The surface that the starting nanobody covers on this bacterial DUF559 domain-containing protein is one face of a helix, together with a neighbouring stretch of chain. Structures and outcomes alike are computed, so every effect on binding is a prediction drawn from models.

Target sequence: MKPLARQMRREPTAAENRLWQRLKNKQILGYKFRRQHAIDRFIVDFICNQAQLVIEVDGEIHDYTQQQDGIRQEFLESLGLRVIRFRNEEVLEHIDGVVEEIVRYLEQNPTP

Starting binder, numbered sequentially along the chain: EVQLVESGGGLVQAGGSLRLSCVASGIISSTSPLAWYRQPPGNERDWVATIITRGTFYADSVKGRFTVSRDNAKNTLYLQMNSLEPEDTATYYCWDNSNRIWGQGTLVTVSS

Predicted structure:
């Protein structure tokens, strides 16, 4: 089987920047998020290890085919990570709702 | 009631090689994600490598030096470790994601 290509860090989108302003500095329930975090060959938009939560803000552009995205998803989940996704429009137009959804996921996995 | 038993650890000089084995005492699905983690002395358990049906994945610190593989007929997960460095010193654990169980660990010590 041919290995998947390594993902590259890129300039954050406007939606990613908007969400980062709400996640940074442990300001949501004291959880620490990192952005553009590498795991193997993949780059995830945001990760909180304490909550085992990956947040991705998806636009129209995809780095991988549908099959390749499935492999990436299976791998991330095999590490115990939950992957939740928001569209750019949700983040830009409904940021408070996005944050509320993130809080719901964080409350399901209390900190150590 | 699956149990995982690691073996193959020991003392090795820097630059040397070891092969770790993890044998399951019960039934492991041939498609279950399996992984190696390691816990350096006095530190947290860190992810090392994962094998799923469609690929293998590695932490940056071991990429190119370690190879994970599995033999489903023998219910065994392997980790081939080459070009060992003192920083690889740790107790190595195998992990079965589907059953969410750890092995007992095998100690690897790499001397300079």
């Amino acid at each position: 089987m041919k290995p998947l290509a390594r993902q590259m860090r890129r300039e954050p989108t406007a939606a990613e920047n908007r969400l980062w302003q709400r996640l940074k500095n442990k300001q949501i329930l004291g959880y620490k998020f990192r952005r553009q975090h590498a795991i193997d060959r993949f780059i995830v938009d945001f990760i909180c290890n304490q909550a085992q939560l990956v947040i991705e803000v998806d636009g129209e552009i995809h780095d991988y085919t549908q099959q390749q995205d499935g492999i990436r998803q299976e791998f991330l989940e095999s590490l115990g990570l939950r992957v939740i996704r928001f569209r750019n429009e949700e983040v830009l137009e409904h940021i408070d709702g996005v944050v509320e959804e993130i809080v719901r996921y964080l409350e399901q996995n209390p900190t150590p | 009631e699956v149990q995982l038993v690691e073996s193959g650890g020991g003392l090795v000089q820097a630059g040397g090689s070891l092969r770790l084995s993890c044998v399951a005492s019960g039934i492991i699905s041939s498609t279950s994600p399996l992984a190696w983690y390691r816990q350096p002395p006095g530190n947290e358990r860190d992810w090392v490598a994962t094998i799923i049906t469609r690929g293998t994945f590695y932490a940056d610190s071991v990429k190119g030096r370690f190879t994970v593989s599995r033999d489903n007929a023998k219910n065994t997960l392997y980790l081939q470790m080459n070009s060992l460095e003192p920083e690889d010193t740790a107790t190595y654990y195998c992990w079965d994601n589907s059953n969410r169980i750890w092995g007992q660990g095998t100690l690897v010590t790499v001397s300079s």

Initially, the binder's CDR2 lies over target I71, E74, F75 and D40 to F42. Framework W47 rests on target F75 and L79, while P33 in CDR1 and N97 in CDR3 meet target S78. All replacements are in the binder.

Round 1 replaces T with W at position 50 and R with L at position 54. T50 rests on target F75; R54 touches I71 and forms a salt bridge with E74. Binding is evaluated for the pair, which is predicted to hurt it greatly. No reliable pose emerges, perhaps because leucine cannot pair with E74 and tryptophan needs more room.

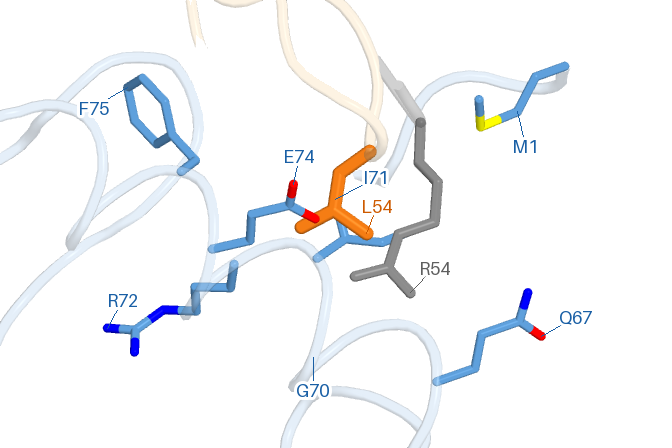
R to L at position 54, overlaid on the earlier pose near target I71 and E74, with the old side chain gray, the new orange and the target blue. Only one of the repeated predictions is pictured each time, with dashes for its possible hydrogen bonds; the description keeps to bonds found in a majority of the models.

Round 2 tries T to R at position 50, over target F75, and G to D at position 55, which has no stable contact. Introduced into the running best, these produce a large predicted loss. The binder's placement becomes uncertain; arginine may suit the nonpolar F75 poorly.

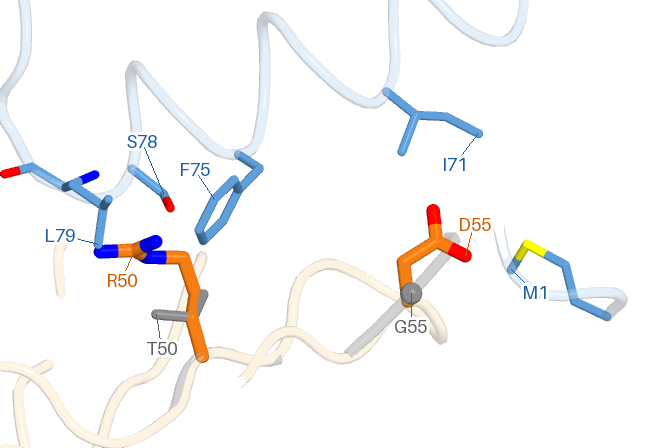
T to R at position 50 and G to D at 55, overlaid near target F75 and S78.

Round 3 pairs T to L at position 50 with F to V at position 57. Both old residues touch target F75, and F57 also covers D40, R41 and F42. The variant's predicted affinity is higher, making it the running best. L50 spans F75, S78 and L79, plausibly a good nonpolar fit, while V57 keeps only F75. The pose shifts: binder E44 gains a salt bridge to R34 and a hydrogen bond to N49, and W95 reaches G80. Binder I52, R54 and T56 give up, respectively, packing on E74, packing on I71 and a backbone hydrogen bond to R41. Neither replacement can be credited alone.

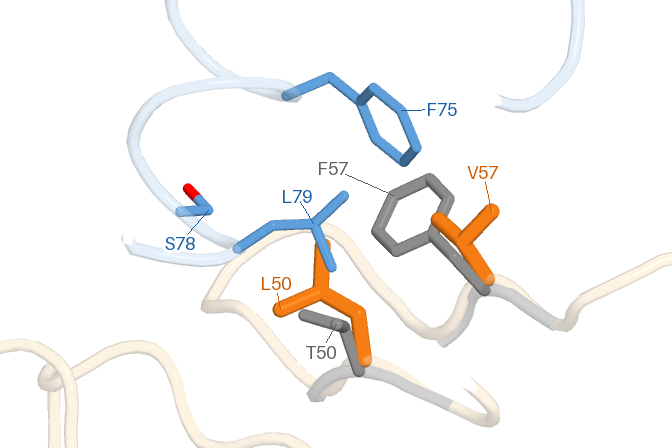
T to L at position 50 and F to V at 57 beside target F75, S78 and L79, with the old binder overlaid on the new pose.

Round 4 makes L to D at position 50, on that three-residue patch, and I to V at position 52, which grazes target E74 and S78. The pair is predicted to hurt binding severely. No dependable pose remains, and burying a carboxylate against F75 and L79 is a likely cost.

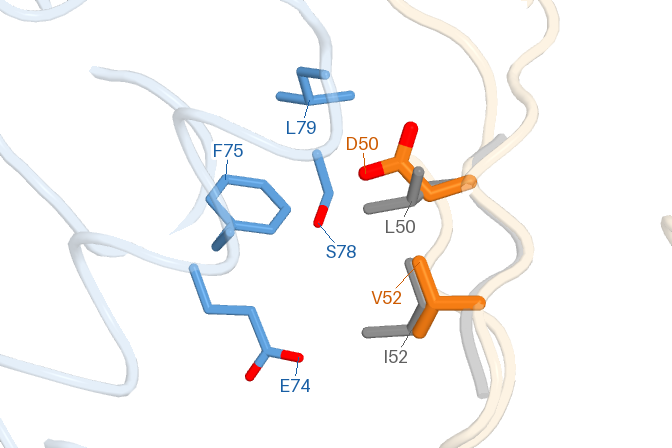
L to D at position 50 and I to V at 52, overlaid near target E74, F75 and L79.

Round 5 introduces N to R at position 97 and R to E at position 100. N97 touches target S78 and hydrogen-bonds to the backbone of E77 and G80; R100 also bonds to the G80 backbone, close to the like-charged R82. Together they produce a large modelled loss, with no settled pose. Those backbone bonds may matter more than relieving charge repulsion.

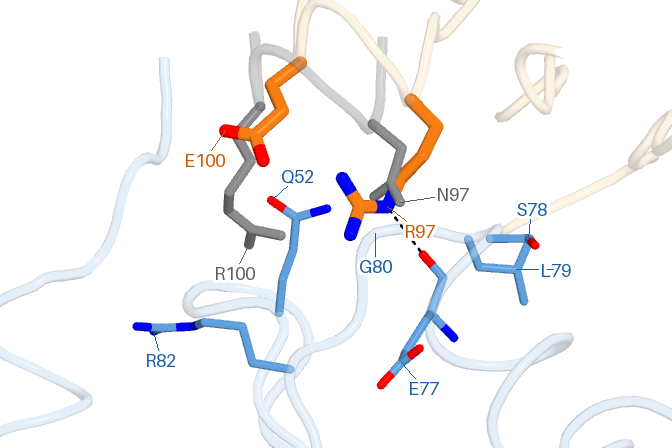
N to R at position 97 and R to E at 100, near target E77, G80 and R82.

Round 6 combines P to A at position 33, L to Y at position 50 and N to T at position 97. All three old residues touch target S78, among their contacts. Predicted affinity is far lower than that of the running best. The pose is unresolved, possibly because three contacts with the helix change at once.

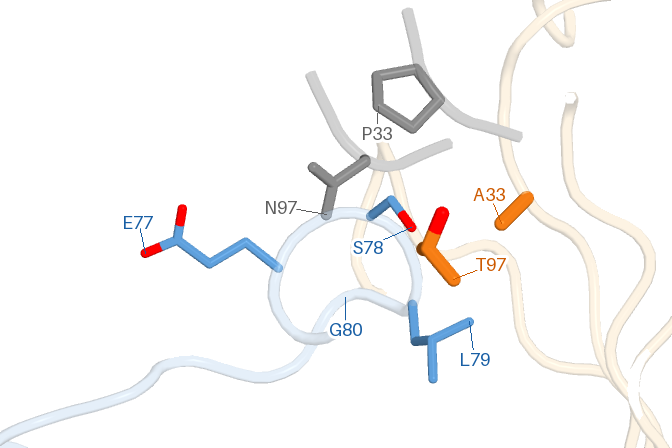
P to A at position 33 and N to T at 97, near target E77, S78 and G80.

Round 7 tests P to L at position 33, I to L at position 52 and R to K at position 54. P33 lies against target S78, I52 brushes E74 and S78, and R54 pairs with E74. The set is predicted to hurt binding greatly, leaving no trustworthy pose. Lysine preserves the charge, so the leucines seem likelier causes.

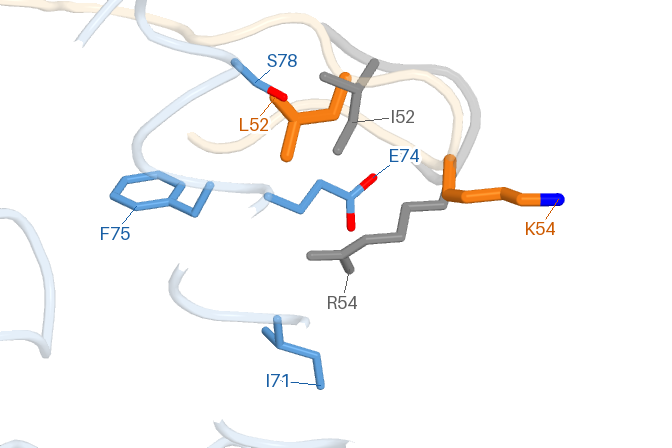
I to L at position 52 and R to K at 54, overlaid near target E74 and S78.

Round 8 again takes R to K at position 54, opposite target E74, with I to N at the lightly engaged position 52 and A to V at position 35, which lacks a steady contact. Introduced into the running best, these produce a predicted gain and are carried forward. V35 reaches L79, N52 skims S78, and K54 lies against E74 while keeping the salt bridge. Added nonpolar contact with L79 may contribute.

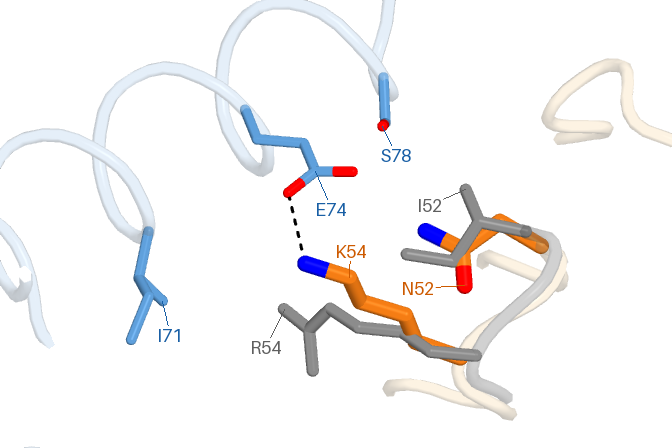
I to N at position 52 and R to K at 54, beside target E74 and S78.

Round 9 makes L to F at position 50, over target F75, S78 and L79, and N to Q at position 97, which bonds to the E77 and G80 backbone. Affinity is predicted to be much lower, and no clear pose forms. Both side chains keep their character but grow, suggesting limited space.

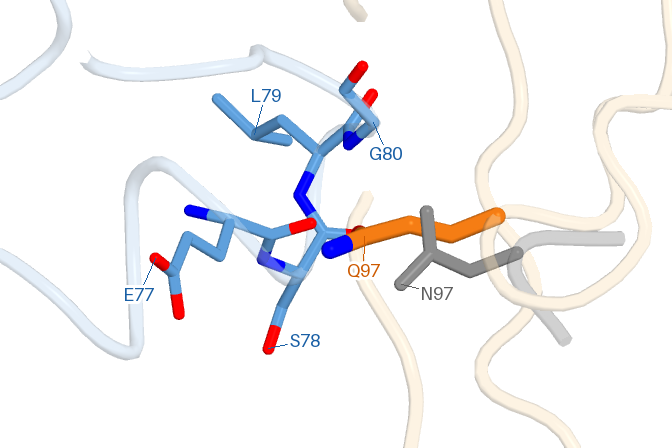
N to Q at position 97, overlaid near target E77 and G80.

Round 10 brings K to R at position 54, the partner of target E74, and V to H at position 57, against F75. The pair is predicted to help binding and becomes the running best. R54 and H57 keep the same partners, so the contacts do not explain the gain.

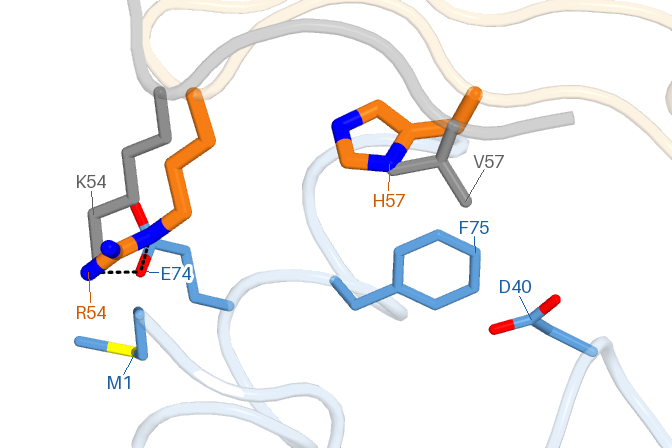
K to R at position 54 and V to H at 57, beside target E74 and F75.

Round 11 tries H to I at position 57, on target F75, and R to D at position 100, which bonds to the G80 backbone and now rests against R82. These produce a large computed loss, without a credible pose. Aspartate could complement R82, but cannot donate arginine's hydrogen bond.

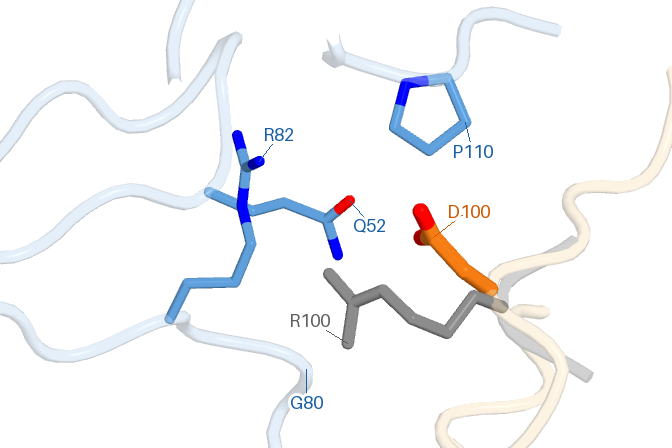
R to D at position 100, overlaid near target G80 and R82.

Round 12 pairs L to V at position 50, on the target's F75 patch, with N to L at position 97, beside the E77 and G80 backbone. Modelled affinity is far lower, and the binder finds no definite placement. Valine has less reach, and leucine's side chain cannot hydrogen-bond; either could matter.

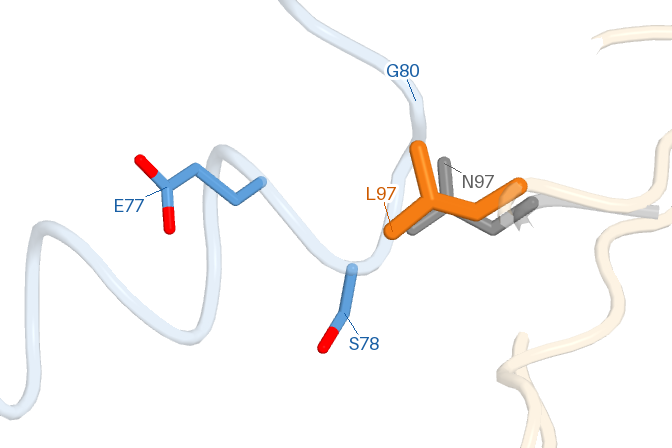
N to L at position 97, overlaid near target E77 and G80.

Round 13 combines H to V at position 57, W to T at position 95 and N to L at position 97. H57 touches target F75, W95 covers Q52, G80 and P110, and N97 holds the backbone. The set is predicted to hurt binding heavily, with no reliable pose. Valine served at 57 earlier, which points toward the CDR3 replacements.

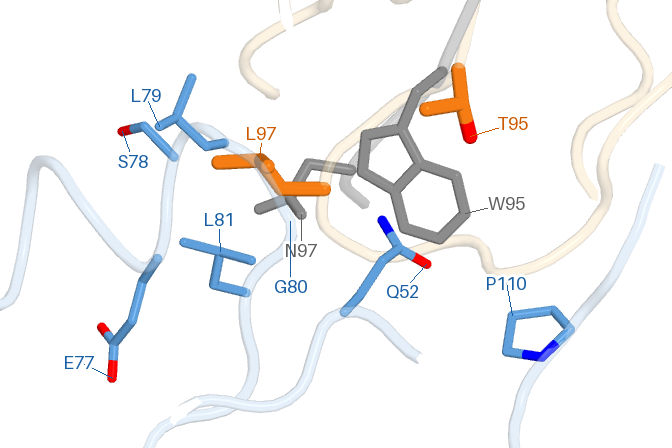
W to T at position 95 and N to L at 97, overlaid near target Q52, G80 and P110.

Round 14 makes L to T at position 50, over target F75, S78 and L79, and R to K at position 54, paired with E74. These produce a large predicted loss. T50 touches only L79, hydrogen-bonding to its backbone, and K54 loses the salt bridge. Binder Y37, R45 and D46 gain contacts with Q52, Q50 and R34, respectively, but V35 loses its contact with L79, and Y37 and E44 lose hydrogen bonds to L79 and N49. Since lysine was tolerated before, losing leucine is the likelier cause.

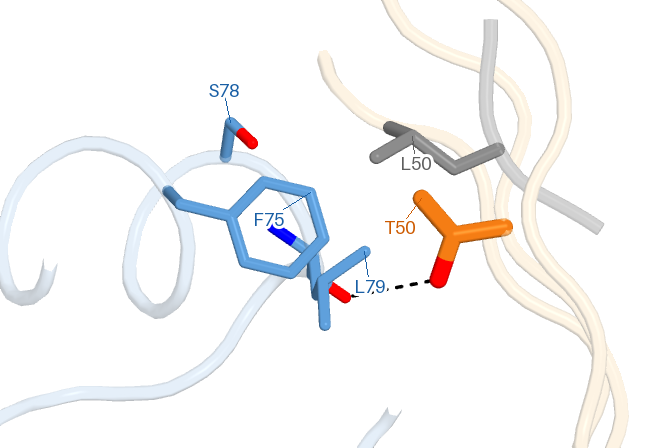
L to T at position 50, beside target F75, S78 and L79.

Round 15 introduces V to I at position 35, L to A at position 50 and N to R at position 97. V35 and L50 share target L79, while N97 bonds to E77 and G80. Predicted affinity is much lower, and the pose is undetermined. Alanine probably leaves the nonpolar patch underfilled, though the other replacements may contribute.

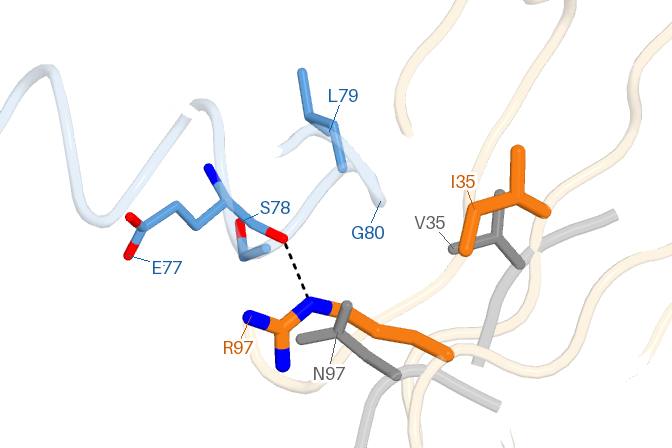
V to I at position 35 and N to R at 97, near target E77, L79 and G80.

Round 16 tests L to Y at position 50, on the target helix, and W to F at position 95, over Q52, G80 and P110. The pair is predicted to hurt binding greatly, and no convincing pose results. Tyrosine may crowd the helix, while phenylalanine offers less surface than tryptophan.

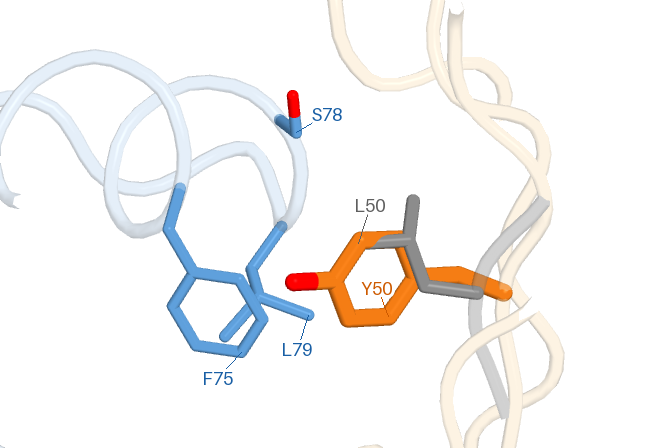
L to Y at position 50, overlaid near target F75, S78 and L79.

Round 17 makes P to T at position 33, N to T at position 52 and R to D at position 100. P33 touches target S78, N52 now hydrogen-bonds to it, and R100 engages G80 and R82. Together they produce a large modelled loss. The pose is again uncertain, perhaps because two hydrogen bonds are disturbed.

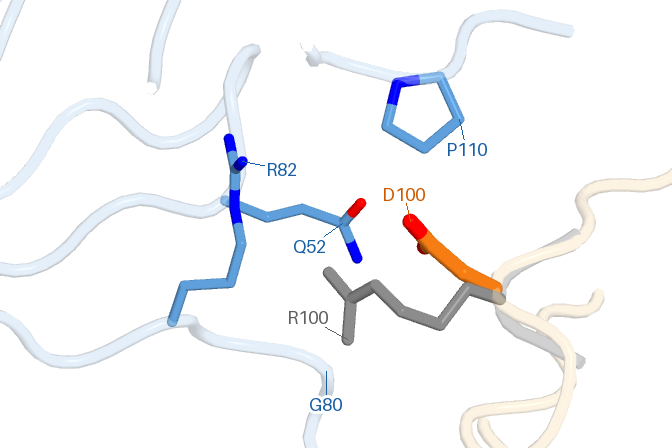
R to D at position 100, overlaid near target G80 and R82.

The best design overall comes from round 10, with a confidently modelled interface and far better predicted binding than the start. It carries A to V at position 35, T to L at 50, I to N at 52 and F to H at 57.

Final binder: EVQLVESGGGLVQAGGSLRLSCVASGIISSTSPLVWYRQPPGNERDWVALINTRGTHYADSVKGRFTVSRDNAKNTLYLQMNSLEPEDTATYYCWDNSNRIWGQGTLVTVSS

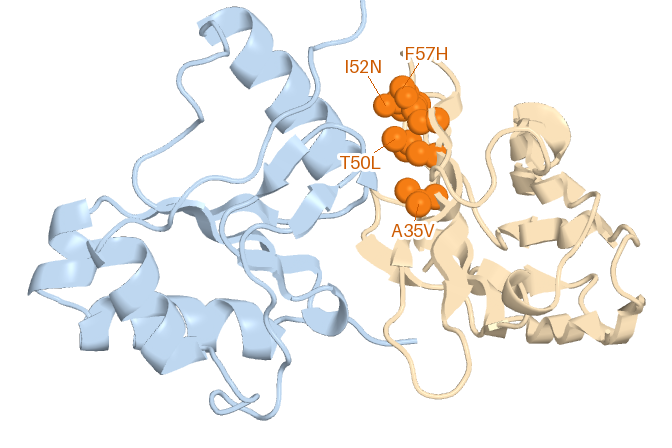
The final complex, with the target pale blue, the binder pale orange and side chains differing from the start as orange spheres.

The predictions favor a nonpolar centre, with binder V35, W47 and L50 covering target F75 and L79, P33 against S78, and H57 on F75. Around it, they favor a positive residue at 54 for target E74, asparagine at 52 for S78, and the donors N97 and R100 for the backbone at E77 and G80. Binder W95, W102, Y93 and R45 extend the interface over target Q52 and P110 to P112, while Y37 bonds to the L79 backbone and E44 pairs with R34.

The predictions disfavor aromatic, charged or smaller substitutes for L50, acids at 100, and replacing P33, W95 or N97. Because every round changes several residues, these preferences remain inferences from combinations.